Researcher: The target is UPF0102 protein SAMN05421779_104404 from Rhodospirillales.

Target sequence: MIETPPTADSKGRRAENVAALTLRFLGWQIEARRFTSGRGSGAGEVDLVARKGPVLAFIEVKARPTTTEALEAVTADQRQRIARAAEGWIAKHPSDAQAQIRFDVIAVPASGRPLHLADAWRPEPEDSAKPRERWRGFAQNT

Starting nanobody: DVQLVESGGGLVQPGGSLRLSCAASESTYSFFLSAWYRQGPGEQRELVAVILSSGKTIYADSVKGRFTISRDNAKNMVYLLMSNLRPEDTAVYYCNRNNRSPWGQGTQVTVSS

A model of the two together, with the target as the first chain:
């Protein structure tokens, strides 16, 4: 049976499923998928919320061949929405304010293993006095 | 790497006030949360107050209404204003960002008559 051509949304769902399976194999507990919080311009969203030991990670998944490309694909607007989702999570789970909070990116290539960029970026404090800074990240094995 | 320096501790009478400060050695502002912890003699380190990147705050029940966490992003500073201090607030106070290394050396607060 020939499947219909993939849409952008179906490619994203496939990449997210692959990332979630990979994380579980590596010992992560998936706390939520496609977590959303708030409404309108204050809404937050993140692909995965996952825990391993003391770490609580808010993870965005991108169908890209490298972590560099995946990271570049997480736009400033997406980083803001992910940060708002993380705030919504803490509001619902106040004890998680004690977790080691991370913002990760997973690159899912068309073939090969997903690539996990741990601690890929950190949100800027919301403050009208500061311009947006360039995003910085580094790769880590998890 | 970033080094955190706590200051502002000291000896104070019950009912007194202190303001703790947390300075970072690097001028990066990329964090989701900043927090104050404390550790009393023979006790585990406990969360006292949190300020999130949005400015929202969260407090331990034991300090609500007495302590205020705040920040000055231009100076890369986080503060803890402690009011109506009690002997049980005696501890070494630590600041932290995202609950990860590095941790500072802490600042001693002693509340004694």
């Amino acid at each position: 049976m020939i499947e219909t051509p993939p849409t952008a949304d179906s490619k994203g769902r496939r990449a997210e499923n692959v990332a979630a399976l990979t994380l579980r194999f590596l010992g992560w507990q998936i706390e939520a998928r496609r977590f959303t919080s708030g409404r309108g311009s204050g809404a937050g969203e993140v692909d995965l919320v996952a825990r391993k030991g003391p770490v609580l990670a808010f993870i965005e998944v991108k169908a890209r061949p490298t972590t560099t490309e995946a990271l570049e694909a997480v736009t400033a607007d997406q980083r803001q929405r992910i940060a708002r989702a993380a705030e919504g999570w803490i509001a619902k789970h106040p004890s998680d304010a004690q977790a080691q909070i991370r913002f990760d990116v997973i690159a899912v290539p068309a073939s090969g293993r997903p690539l996990h960029l741990a601690d890929a970026w950190r949100p800027e404090p919301e403050d009208s006095a500061k311009p947006r800074e360039r995003w910085r990240g580094f790769a880590q094995n998890t | 790497d970033v080094q955190l320096v706590e200051s502002g501790g000291g000896l104070v009478q019950p009912g007194g006030s202190l303001r703790l400060s947390c300075a970072a050695s690097e001028s990066t502002y990329s964090f989701f949360l900043s927090a104050w912890y404390r550790q009393g003699p023979g006790e585990q380190r406990e969360l006292v107050a949190v300020i999130l990147s949005s400015g929202k705050t969260i407090y331990a029940d034991s300090v609500k209404g007495r302590f205020t966490i705040s920040r000055d992003n231009a100076k890369n500073m986080v503060y803890l204003l402690m009011s109506n201090l009690r002997p049980e607030d005696t501890a070494v106070y630590y600041c932290n960002r995202n609950n990860r290394s590095p941790w500072g050396q802490g600042t001693q607060v002693t509340v004694s008559s």

Modeller: All structures and binding outcomes here are computer predictions, not measurements.

Researcher: Numbering each chain sequentially, what does Leu52Ala/Ser53Ala in the nanobody's CDR2 do?

Modeller: Computed binding falls far below the starting design, our reference. Ala52 still meets target Glu87, but position 53 loses its backbone hydrogen bond to target Glu126. The smaller side chains probably bury less surface.

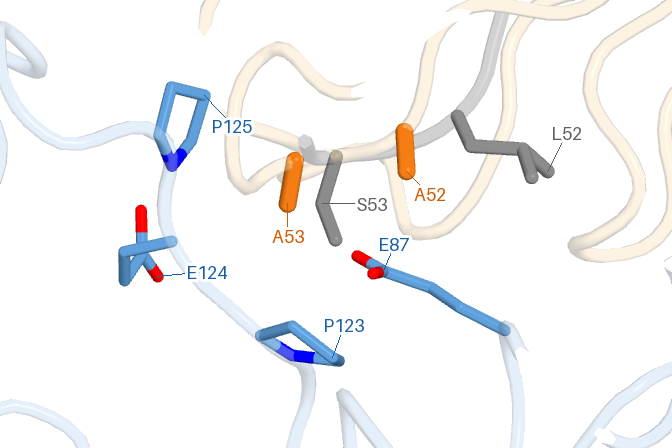
Leu52Ala/Ser53Ala (old side chains gray, new orange) beside target Glu87 and Pro123 to Pro125 (blue). Dashes in these pictures mark polar contacts in a single prediction; the text counts only contacts that most of the models share.

Researcher: And Ser30Gly in CDR1?

Modeller: It is predicted to be neutral, so the reference stays. Ser30 rests against target Arg122 and hydrogen-bonds to Glu124, while glycine only grazes them, suggesting these contacts are dispensable.

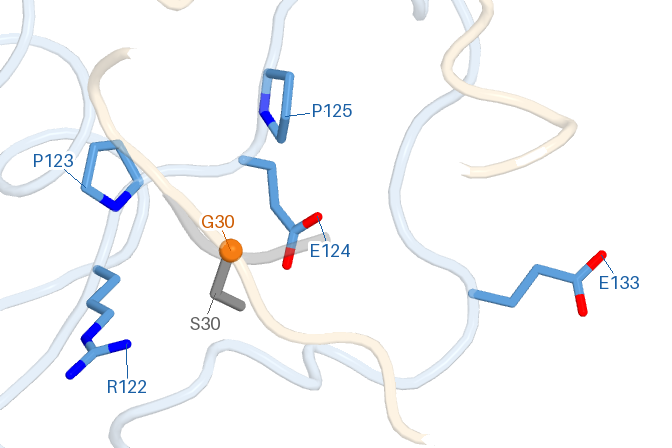
Ser30Gly near target Arg122 to Pro125.

Researcher: What about Tyr29Ser/Asn98Ser/Asn99Lys, across CDR1 and CDR3?

Modeller: This variant is expected to reduce affinity. Position 29 leaves target Lys130, and 98 loses its backbone bond to target Ile101. Lys99 bonds to the target backbone at Gln98 instead of Ala97 and Ala99, and the nanobody shifts.

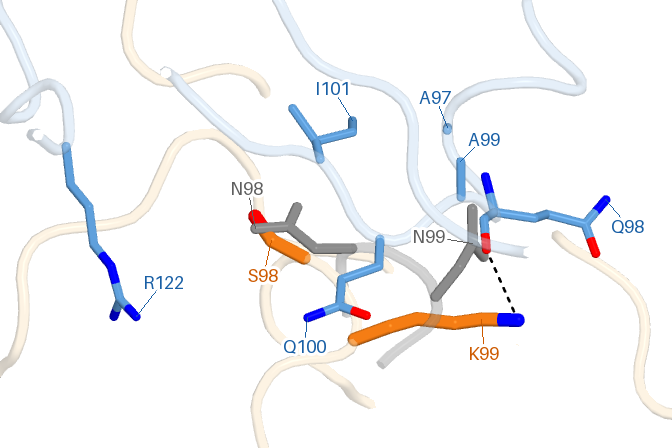
Asn98Ser/Asn99Lys along target Ala97 to Ile101.

Researcher: How does Leu52Val fare?

Modeller: It scores below the reference. Valine still touches target Glu87, but binder Asn98 and Arg71 lose hydrogen bonds to the target backbone. A shorter side chain may seat the nanobody less well.

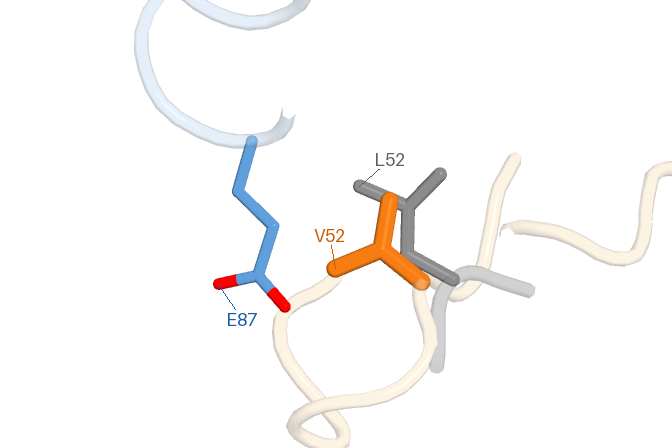
Leu52Val against target Glu87.

Researcher: And Phe31Tyr/Leu33Asn/Arg100Tyr, in CDR1 and CDR3?

Modeller: That is predicted to be strongly deleterious, with no reliable binding arrangement. The original residues contact target Pro125, Ile101 and Asp119, respectively. Polar asparagine may suit Ile101 poorly, but the three effects cannot be separated.

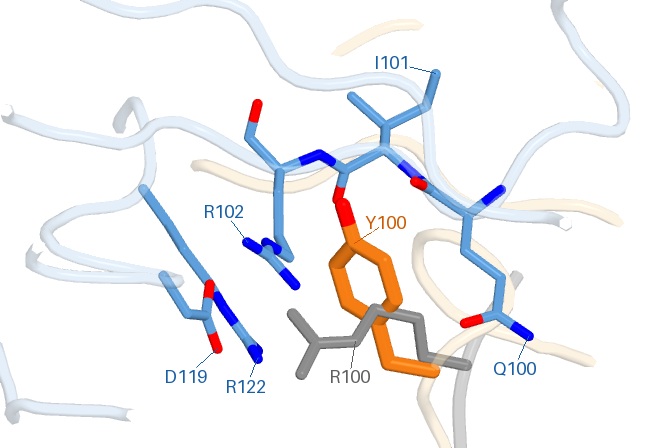
Arg100Tyr, overlaid on the reference pose, near target Arg102, Asp119 and Arg122.

Researcher: What about Phe31Val/Lys56Tyr, in CDR1 and CDR2?

Modeller: Computed binding is essentially unchanged, and the reference stands. Val31 loses phenylalanine's contact with target Pro125 and its backbone bond to Pro123. Tyr56 reaches target Ala91, where lysine had no steady partner, so losses and gains may cancel.

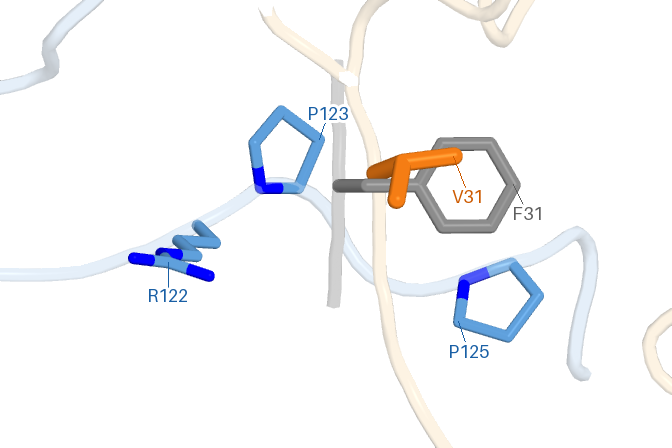
Phe31Val beside target Arg122, Pro123 and Pro125.

Researcher: What does Leu52His do?

Modeller: It is expected to give a much weaker binder. Leucine lies against target Glu87, whereas the histidine variant cannot be placed confidently. Although glutamate is charged, its carbon stem may favor a nonpolar neighbor.

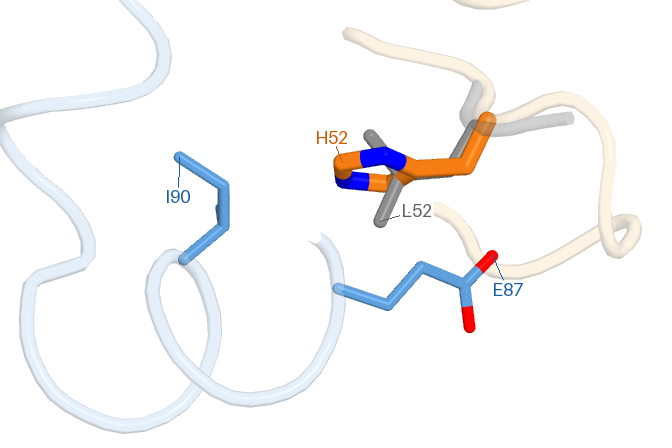
Leu52His, overlaid on the reference pose, with target Glu87 and Ile90.

Researcher: And Leu52Phe/Lys56Arg?

Modeller: The pair is expected to enhance affinity and becomes the reference. Phe52 spans Glu87 and Ile90 on the target helix, plausibly covering more nonpolar surface, while Arg56 only brushes the target. Binder framework residue Tyr37 also gains contacts with target Ala97 and Gln98. Neither substitution is isolated here.

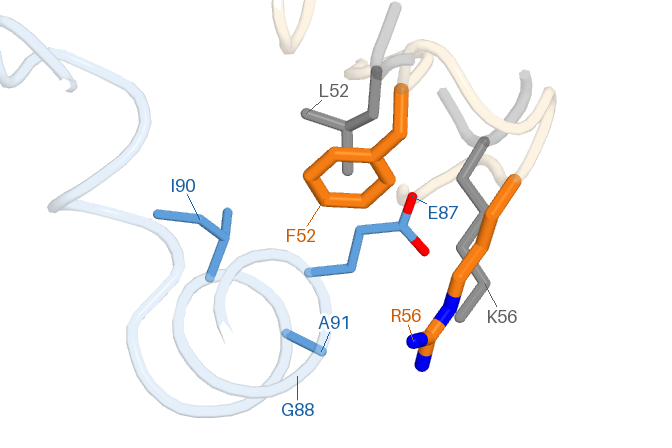
Leu52Phe/Lys56Arg beside target Glu87, Gly88, Ile90 and Ala91.

Researcher: How about Phe32Asn/Ser53Asp, in CDR1 and CDR2?

Modeller: Computed binding drops sharply. Phe32 nestles among target Ala86, Glu87, Ile101, Phe103 and Pro123, whereas asparagine holds no stable contact in this largely hydrophobic patch. Asp53 touches target Pro125 but lacks serine's backbone bond to Glu126, and the pose moves.

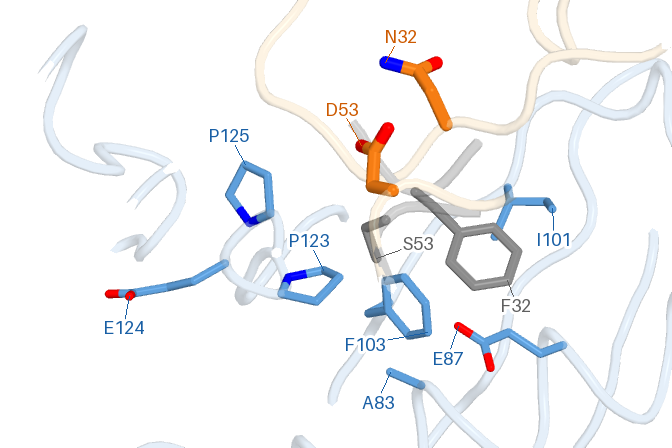
Phe32Asn/Ser53Asp with target Glu87, Ile101, Phe103 and Pro123 to Pro125.

Researcher: And Leu33Gly in CDR1?

Modeller: It is predicted to be deleterious. Leucine's contacts with target Ala97 and Ile101 vanish and the nanobody shifts. Glycine offers no nonpolar bulk and may also loosen the loop.

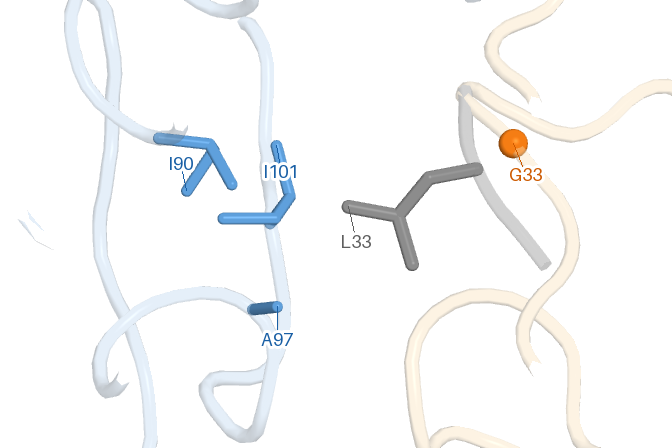
Leu33Gly near target Ile90, Ala97 and Ile101.

Researcher: What happens with Phe52Gln?

Modeller: It scores far below the reference. Glutamine still touches target Glu87 and Ile90 and even adds a hydrogen bond to the Glu87 backbone, so the contacts alone do not explain the drop. Together with valine and histidine, it suggests position 52 needs both size and hydrophobicity.

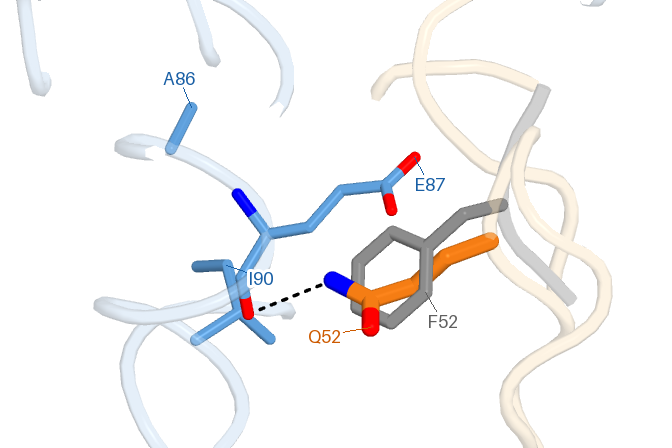
Phe52Gln against target Ala86, Glu87 and Ile90.

Researcher: And Tyr29Leu/Phe52Leu/Ser54Tyr?

Modeller: Computed binding goes down. Position 29 remains peripheral, and Leu52 keeps phenylalanine's partners. In CDR2, Tyr54 lies along target Gln80, Ala83 and Arg84, bonding to Glu87 through its backbone where serine used its side chain. The pose shifts and binder Leu33 leaves target Ile101, perhaps offsetting the added surface.

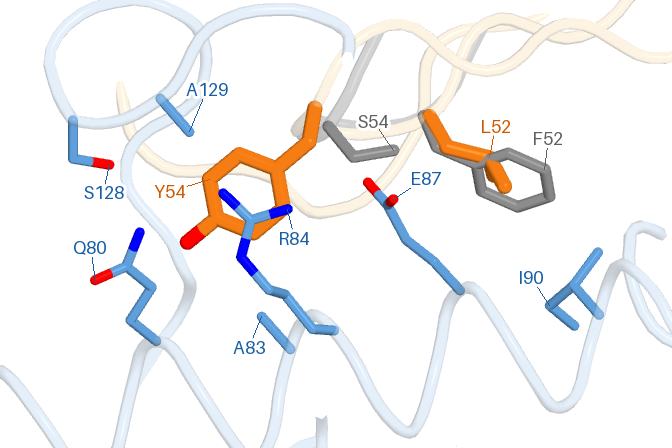
Phe52Leu/Ser54Tyr, with the old binder overlaid on the new pose, near target Gln80, Ala83, Arg84, Glu87 and Ile90.

Researcher: What about Arg100Tyr alone?

Modeller: It is predicted to be beneficial and is carried into the reference. Arginine forms a salt bridge with target Asp119 but sits near positively charged target Arg122. Tyrosine has no steady contact in the shifted pose, so relieved repulsion or better seating may be responsible. Its earlier showing may reflect the accompanying substitutions or the different reference.

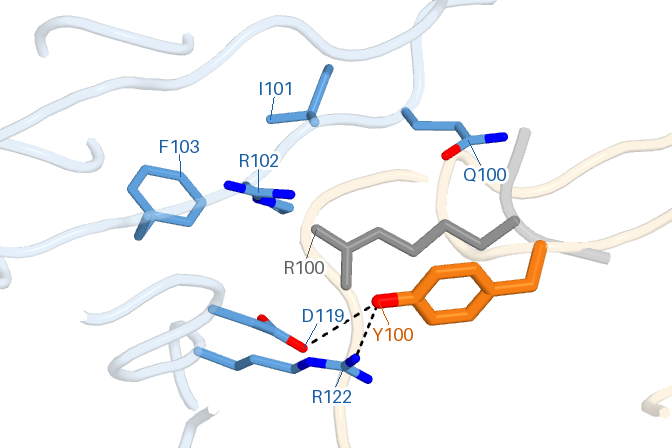
Arg100Tyr with target Gln100 to Phe103, Asp119 and Arg122.

Researcher: And Thr28Ile/Ser30Asn/Ser53Val, in CDR1 and CDR2?

Modeller: This variant is expected to be a stronger binder and becomes the reference. Val53 settles against target Pro123 and Pro125, nonpolar rings that serine only skimmed. Target Glu126 gains a backbone bond with binder Ser54 and a salt bridge with binder Arg56. Position 28 still has no steady contact, and 30 loses a hydrogen bond to target Pro123. Valine is a plausible contributor, though no variant isolates it.

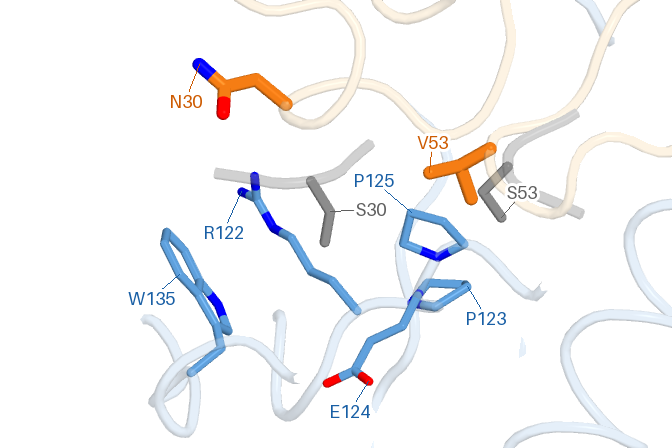
Ser30Asn/Ser53Val beside target Arg122 to Pro125.

Researcher: How does Phe32Glu/Ser54Lys compare?

Modeller: It is expected to reduce affinity greatly. Glu32 keeps only target Ile101 and Phe103, probably at the cost of burying a charge against them. Lys54 forms a salt bridge with target Glu126 but loses serine's hydrogen bonds, and binder Arg56 loses its own bridge to Glu126 as the pose changes.

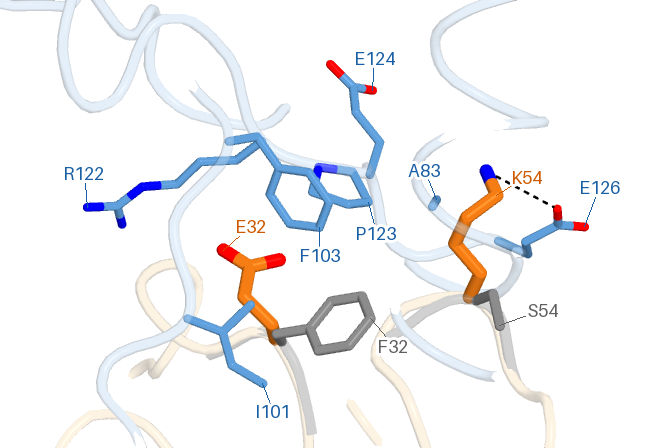
Phe32Glu/Ser54Lys with target Ile101, Phe103, Pro123 and Glu126.

Researcher: And Phe32Leu/Ile58Leu/Tyr100His, one in each CDR?

Modeller: It scores below the reference. Leu32 loses target Pro123, and Leu58 keeps target Ala91 but loses Ile90. In the current reference, Tyr100 rests on target Pro54, Gln98 and Ala99, with a backbone bond to Gln98; histidine touches just target Pro54 and Gln100. Several small losses may add up in the shifted pose.

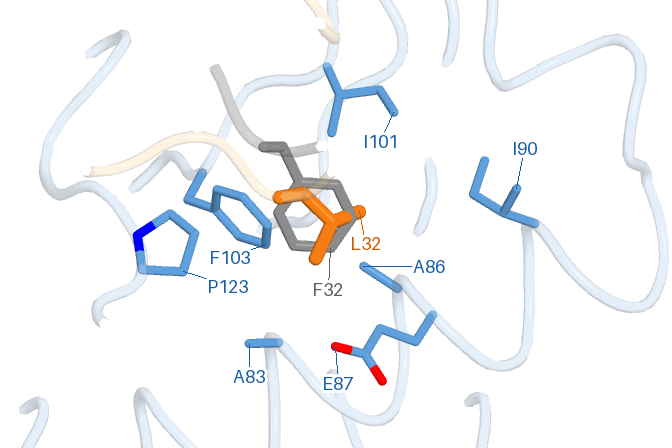
Phe32Leu among target Ala86, Glu87, Ile101, Phe103 and Pro123.

Researcher: What about Ser54Asp/Ile58Phe/Asn99Arg?

Modeller: Computed binding goes down steeply. Asp54 pairs with target Arg84 but gives up serine's hydrogen bonds and probably repels target Glu87. Phe58 trades target Ile90 for Pro94, and Arg99 loses the backbone bond to target Ala99.

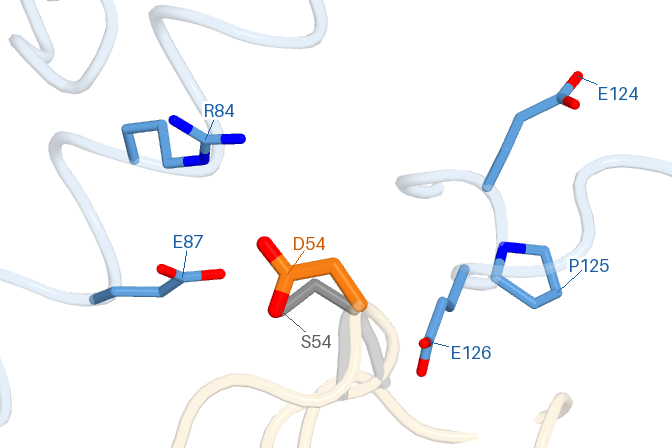
Ser54Asp near target Arg84, Glu87 and Glu126.

Researcher: Which design comes out best overall?

Modeller: The one carrying Thr28Ile/Ser30Asn/Leu52Phe/Ser53Val/Lys56Arg/Arg100Tyr. It is predicted to bind far better than the start, with a confidently modelled interface.

Final sequence: DVQLVESGGGLVQPGGSLRLSCAASESIYNFFLSAWYRQGPGEQRELVAVIFVSGRTIYADSVKGRFTISRDNAKNMVYLLMSNLRPEDTAVYYCNRNNYSPWGQGTQVTVSS

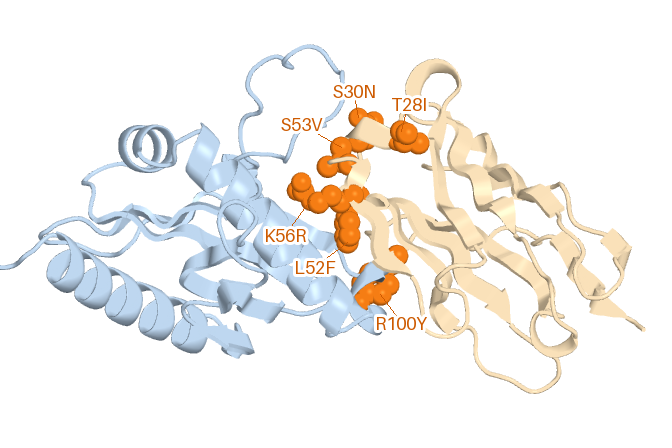
The final complex, with the target pale blue, the binder pale orange and substituted side chains as orange spheres.

Researcher: What does this target want from a binder?

Modeller: The predictions favor a hydrophobic center: binder Phe32 against target Ala86, Ile101, Phe103 and Pro123, and a large nonpolar residue at 52, preferably phenylalanine, over target Glu87 and Ile90. Binder Leu33 supports this packing, as apparently do Val53 and Ile58, though their evidence comes from combined substitutions.

Around that center, they favor a small hydrogen-bonding serine at binder position 54 beside target Glu87, with binder Arg56 reaching target Glu87 and Glu126. In CDR3, they favor Asn99 pairing with the target backbone, and tyrosine over arginine at 100.

They argue against polar or charged residues at binder positions 32 and 52, shrinking 33 or 52 and, less certainly, charge or bulk at 54. An added hydrogen bond or salt bridge need not raise computed binding when it costs nonpolar packing or existing bonds.